# Nanobody variants against PilT protein

Target, PilT protein from Thermoplasmatales: MTEKVVYLDSSAIIKRYVYENGSEIIRAQYHEAYMGNVLLSFNIWNIGEVIGIFDKAHRQKRITKEQLNAVMSRFSDETRRLRKIGMVRIIPLSERIIEDSWDFVIKYHIYAADALQITSALEVRCNEFYTGDERLHTVTLSSGLKSVYLG

Starting nanobody, numbered sequentially rather than by an antibody scheme: EVQLVESGGGLVKPGGSLRLSCAASGFTIGLFIMAWFRQAPGKEREFVSAILWNGSTEYARSVKGRFTISRDNAKNSLYLQMNSLRAEDTAVYYCAALDYLTNPADSSYYDYWGQGTLVTVSS

Backbone model:
Amino acid sequence: MTEKVVYLDSSAIIKRYVYENGSEIIRAQYHEAYMGNVLLSFNIWNIGEVIGIFDKAHRQKRITKEQLNAVMSRFSDETRRLRKIGMVRIIPLSERIIEDSWDFVIKYHIYAADALQITSALEVRCNEFYTGDERLHTVTLSSGLKSVYLG
Amino acid sequence: EVQLVESGGGLVKPGGSLRLSCAASGFTIGLFIMAWFRQAPGKEREFVSAILWNGSTEYARSVKGRFTISRDNAKNSLYLQMNSLRAEDTAVYYCAALDYLTNPADSSYYDYWGQGTLVTVSS
């Protein structure tokens, strides 16, 4: 039964593939998705952000080119597998989601990309929102969503 | 139940070759970073080689050019071809698996381990 919907921002997705604080929590959520207990979700913009984070790690010499290529393949292959079994939902950025985010930018004084995370999470009606960004965590709680801070 | 079982160890003369195998059950090895570590008597466990999700390989400097890591996803098995063996290669060799990218040489991050197979390089 897949009643629990978990929204992941890009910082949470990264913790699946690169070991950081909170990686154990995210690994458990992916395991629950493979077991059919959790529907994972993130928006289409998150894919680009994750790619950019991996690329930045390589540019800063924190990972090698071979490691960059490996983690990119892993992210693509795992996302495709989870979509095939119906355990991840990639939320498209509709005009409504984008326009709704503008109010969050003004109200909470956050970047537009962060506001898109909140409106995407509201669209999917997530049960839990996962982030490694402390400011986004605080704003997400203020928006009425249950947020889990990963550090 | 996840199991890793190493085999192929034994006694070999310097300059010789051995091929180690690691049979995995309970998971699909292609979904993990797979690695070999070794531990000589009285020493800490040290990194030998890793194969990443996309088939890219990494080697410790002491074995690069002499050892080759490979995997066979159809047999769910990991291999280590060891050539030009030296006395300092004598150790118990361990197969290990890791589900995320980190420093592959740091044994503390690996989730699953085999029981090891002994390689002795002696005249």

All structures and binding outcomes here come from computation, not from experiment.

Variant 1. Owing to N54R, the complex is predicted to weaken. In the starting design, N54 in the binder's CDR2 loop rests against A70 on a target helix. The arginine variant has no reliable modelled placement, so its contacts are unknown. A long, charged side chain may be hard to accommodate so close to the helix.

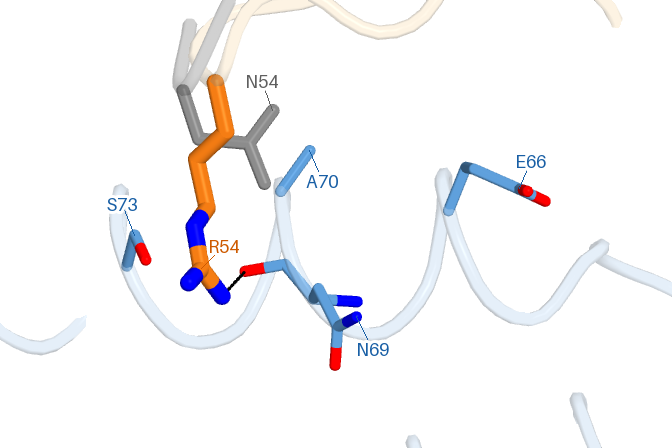
N54R near target E66, N69, A70 and S73, with the old side chain gray, the new one orange and target residues blue. Each close-up shows one of several predicted models, with close polar atoms joined by dashes; the text counts only contacts that most of the models share.

Variant 2. N54D/T102A in the binder, when compared with the starting design, produces looser predicted binding. The mutations put a negative charge at the position facing target A70 and shorten a CDR3 residue that only grazes target Y19. No dependable complex emerges, and the loss cannot be assigned to either mutation alone.

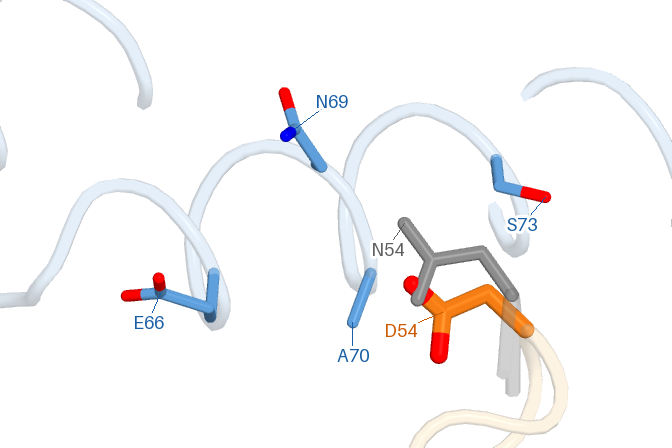
N54D beside target E66, N69, A70 and S73.

Variant 3. With E58Y in place, the binder is predicted to underperform the starting design. E58 in CDR2 hydrogen bonds to target Q67, a natural pairing of a carboxylate with an amide. Where the tyrosine variant sits is uncertain, but its rigid ring may be unable to place a hydroxyl where that bond needs it.

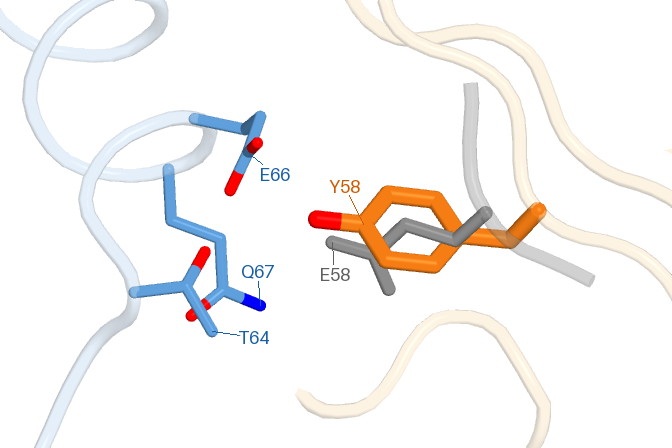
E58Y with target T64, E66 and Q67.

Variant 4. With D99G applied, binding to the target is expected to be reduced. D99 in CDR3 forms salt bridges with target R16 and R74, and glycine has no side chain to offer them. The variant cannot be placed with confidence. Lost charge pairing is a likely cause, and a more flexible loop could add to it.

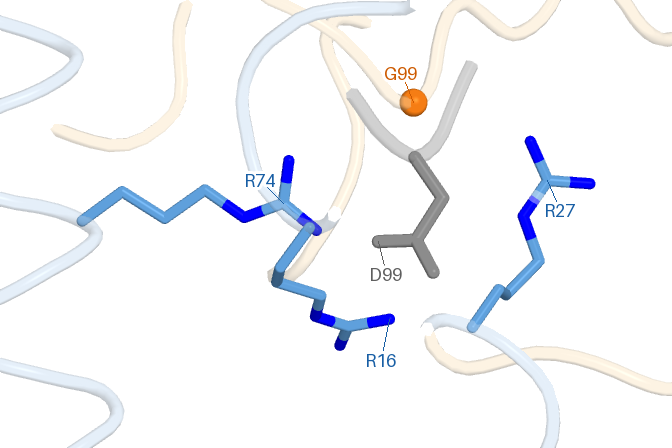
D99G among target R16, R27 and R74.

Variant 5. Owing to L31P, the modelled complex weakens. L31 in CDR1 only brushes target R74 and R81, so lost side-chain contact explains little, and the variant's binding geometry is unresolved. Proline restricts the backbone and removes its amide hydrogen, which might distort the loop.

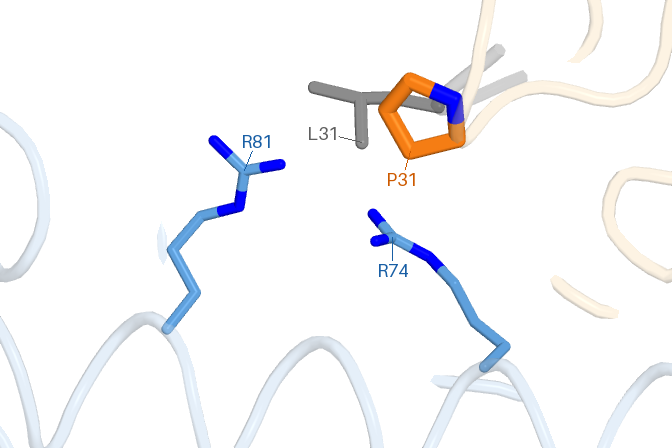
L31P laid onto the earlier design's pose, near target R74 and R81.

Variant 6. Y100F, when compared with the starting design, produces roughly equivalent predicted binding. Y100 in CDR3 lies against target Y17, Y19 and R27 and hydrogen bonds to R27. Phenylalanine loses that bond but keeps the packing and extends it to target R16, V18 and S23. Elsewhere, binder S56 leaves target E66, binder D99 loses its salt bridge to target R74, and binder D111 approaches the like charge of target E24. Gains and losses may cancel, and the starting design remains the best so far.

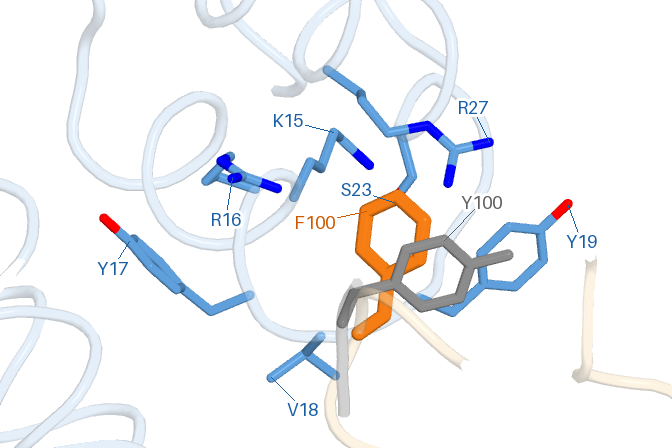
Y100F against target R16, Y17, V18, Y19, S23 and R27.

Variant 7. With L31S/D99E in place, the binder is predicted to outbind the starting design by a wide margin. S31, like the leucine, makes only marginal contact with target R74 and R81. E99 keeps the salt bridge to target R16 and exchanges target R74 for R27, which it both pairs with and lies against. Binder Y100 gains packing with target R16 and V18, while binder S56 and Y109 lose contact with target E66 and Y19, respectively. Glutamate's extra methylene plausibly gives better reach among these arginines, though neither mutation is tested alone. Both are carried forward.

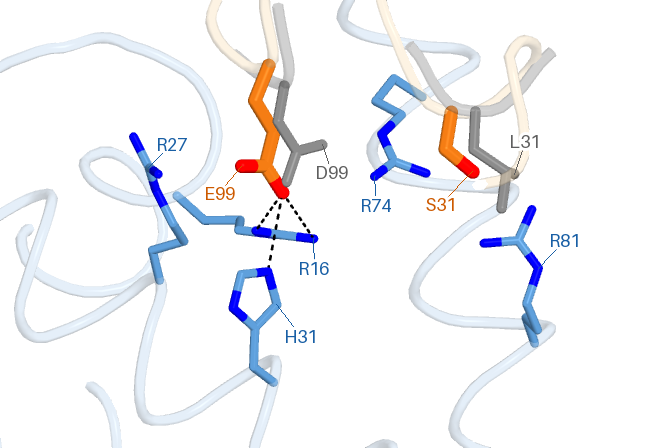
L31S/D99E with target R16, R27, H31, R74 and R81.

Variant 8. With Y100T applied, computed binding is enhanced over L31S/D99E. Threonine gives up the tyrosine's contacts with target S23 and R27, including the hydrogen bond to R27. It still meets target Y17, V18 and Y19, and it hydrogen bonds to the backbone of target R16. Binder E99 gains packing against target R16 and H31, and binder L101 gains a backbone hydrogen bond with target Y19 in this comparison. A less bulky residue may let CDR3 settle more snugly. Y100T joins the best design so far.

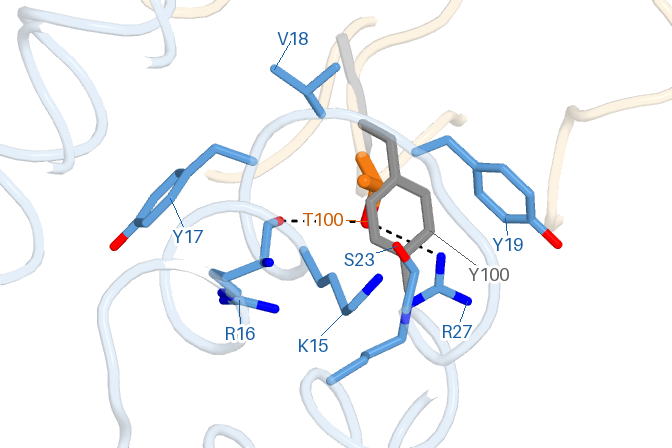
Y100T beside target R16, Y17, V18, Y19, S23 and R27.

Variant 9. Owing to S31R, the complex is predicted to weaken sharply relative to the best design so far. Binder S31 sits at the fringe of target R74 and R81. No trustworthy arrangement is found for the variant, but bringing a large positive side chain toward those arginines could cause both repulsion and crowding.

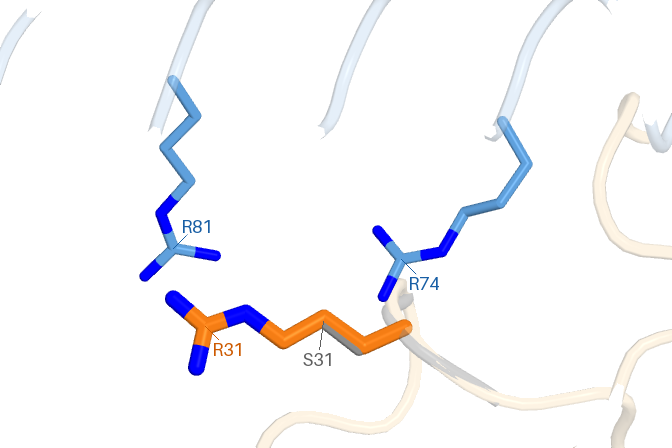
S31R laid onto the earlier design's pose, near target R74 and R81.

Variant 10. W53D in the binder, when compared with the best design so far, produces much looser predicted binding. W53 in CDR2 covers target A70, V71 and R74 along a helix. The variant's contacts cannot be established. Aspartate probably lacks the broad nonpolar surface this patch favors, and the nearby arginine does not appear to compensate.

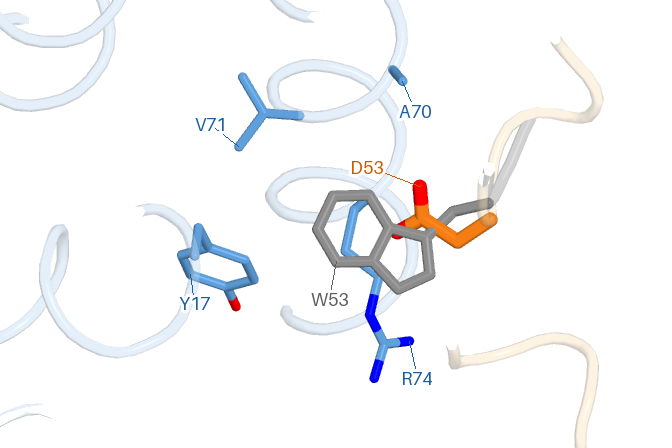
W53D laid onto the earlier design's pose, with target Y17, A70, V71 and R74.

Variant 11. With P104L in place, the modelled binder appears to outbind the best design so far. Proline and leucine at this CDR3 position both make only glancing contact with target Q67, so the contacts do not explain the gain. Releasing proline's backbone constraint is one possibility. P104L is carried forward with L31S/D99E/Y100T.

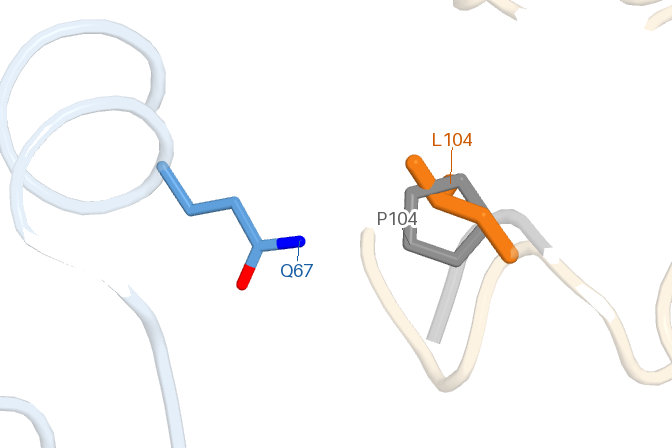
P104L near target Q67.

Variant 12. With L101V applied, binding is expected to be reduced. Valine keeps this CDR3 position's backbone hydrogen bonds with target Y17 and Y19, along with its packing against target Q67 and V71. The losses fall on binder E99, which no longer lies against target R16 or forms a salt bridge with target R27. The shorter, beta-branched side chain may shift the loop enough to disturb that residue. L101 stays.

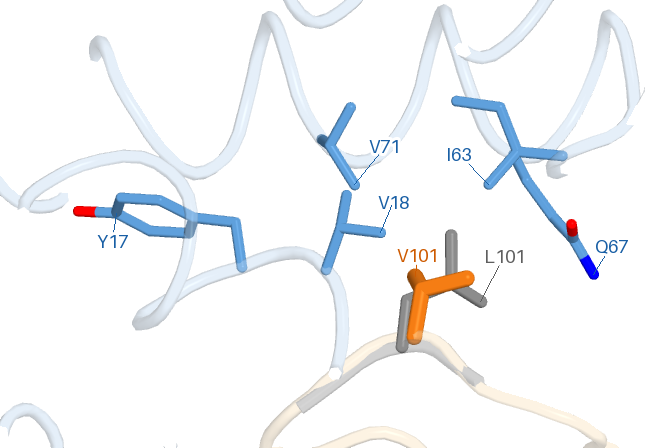
L101V among target Y17, V18, I63, Q67 and V71.

Variant 13. Owing to W53L, the computed complex weakens greatly. Leucine is hydrophobic, yet the variant finds no convincing position on the target. This suggests that nonpolar character alone is insufficient over target A70, V71 and R74, and that the size and flatness of tryptophan matter too.

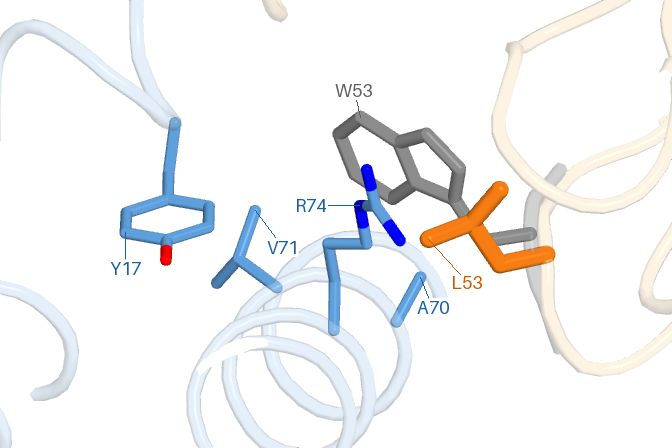
W53L laid onto the earlier design's pose, with target Y17, A70, V71 and R74.

Variant 14. L52Q/L101T, when compared with the best design so far, produces far looser predicted binding. L52 in CDR2 rests on target Q67 and A70, and L101 in CDR3 meets the same helix at Q67 and V71. Both become polar, and the resulting complex is too uncertain to interpret. Loss of nonpolar packing along the helix is a reasonable explanation, although each mutation's share is unknown.

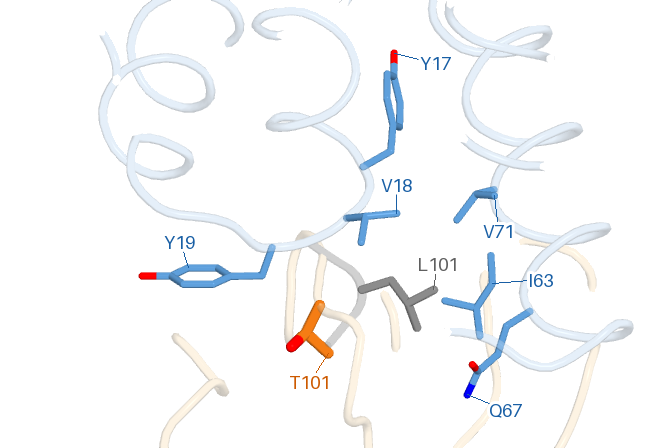
L101T laid onto the earlier design's pose, with target Y17, Y19, Q67 and V71.

Variant 15. With L52K in place, the binder is predicted to fall far short of the best design so far. Here the leucine facing target Q67 and A70 changes alone, showing that this position is sensitive by itself. The variant has no well-defined placement. Lysine may fit the surface poorly or pay a cost for partly burying its charge.

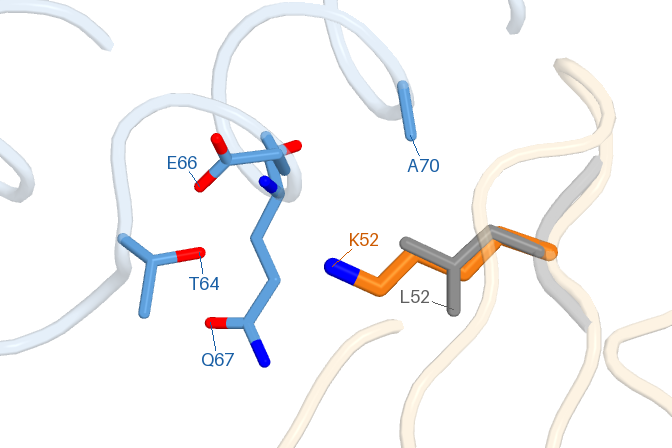
L52K laid onto the earlier design's pose, near target T64, E66, Q67 and A70.

Variant 16. With L104N/Y109R applied, modelled binding is greatly reduced. In CDR3, N104 skims target Q67 as the leucine does, and R109 lies against target Y19 as the tyrosine does in the best design so far. The contacts therefore leave the drop unexplained. Both mutations make the loop more polar, and either could be responsible.

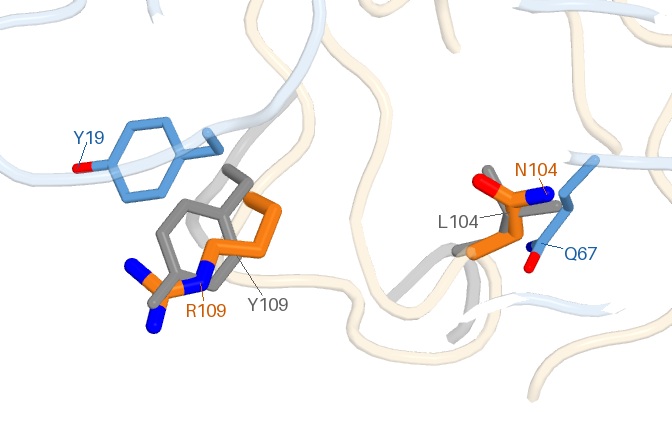
L104N/Y109R with target Y19 and Q67.

Variant 17. With T100E, the complex is predicted to stay about as strong as before. Glutamate keeps the packing with target Y17, V18 and Y19, reaches target S23 and adds a salt bridge to target R27. In exchange, the hydrogen bond to the backbone of target R16 goes, as does binder E99's packing against that residue. The trade appears even, and T100 is retained.

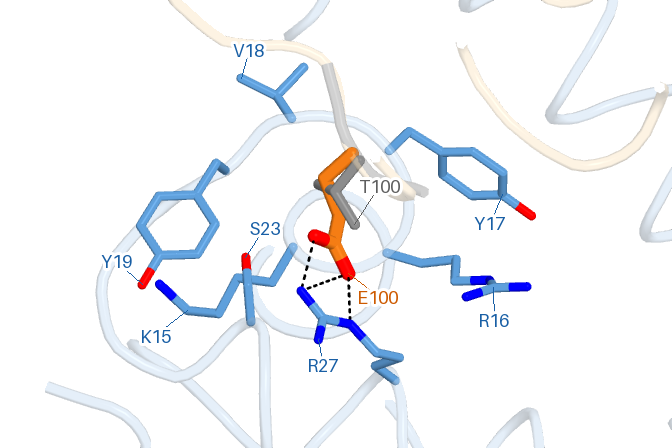
T100E beside target R16, Y17, V18, Y19, S23 and R27.

Variant 18. W53F in the binder, when compared with the best design so far, produces much looser computed binding. Phenylalanine still meets target A70 and R74 but no longer reaches V71. A new backbone hydrogen bond between binder E99 and target R74 does not make up the difference. Together with the aspartate and leucine results, this suggests that the patch needs the full span of tryptophan's ring system.

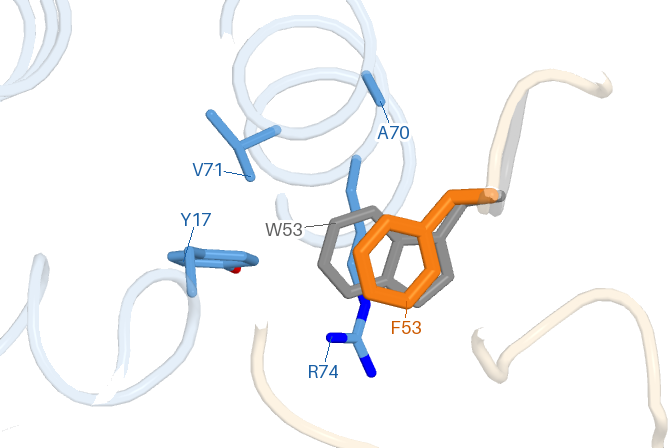
W53F against target Y17, A70, V71 and R74.

The best design overall is variant 11, which carries L31S/D99E/Y100T/P104L. It is predicted to bind far better than the starting design, and its interface is modelled with confidence.

Final sequence: EVQLVESGGGLVKPGGSLRLSCAASGFTIGSFIMAWFRQAPGKEREFVSAILWNGSTEYARSVKGRFTISRDNAKNSLYLQMNSLRAEDTAVYYCAALETLTNLADSSYYDYWGQGTLVTVSS

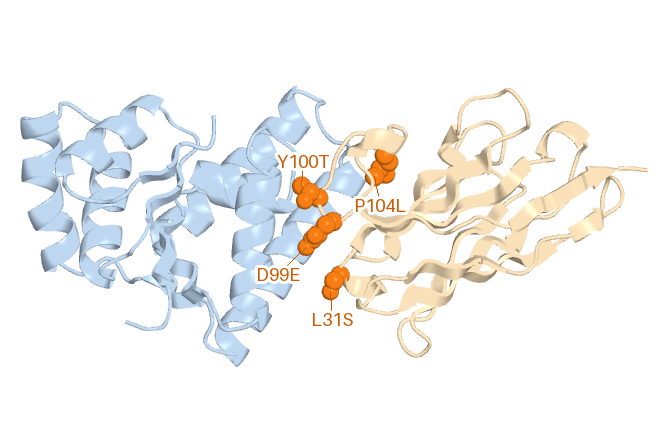
The whole final complex, with the target pale blue, the binder pale orange and the side chains of L31S/D99E/Y100T/P104L as orange spheres.

The predictions favor a binder that covers the target helix at Q67, A70, V71 and R74 with well-fitted nonpolar side chains: tryptophan at 53 and leucines at 52 and 101. Beside them, binder N54 rests on target A70 and binder E58 hydrogen bonds to target Q67.

In CDR3, they favor acidic residues facing the target's arginines, with E99 pairing with R16 and R27 and hydrogen bonding to target H31. Binder D111, never varied, also pairs with target R27. Threonine or glutamate suits position 100, next to the backbone hydrogen bonds from L101 to target Y17 and Y19, while binder Y109 lies against Y19. Leucine is preferred to proline at 104. In CDR1, a small serine fits at 31 and makes a backbone hydrogen bond with target R74 in the final model.

The predictions argue against smaller residues at binder position 53, lysine at 52, arginine at 31 or 54, proline at 31, tyrosine at 58, glycine at 99 and valine at 101. N54D/T102A, L52Q/L101T and L104N/Y109R are disfavored as pairs.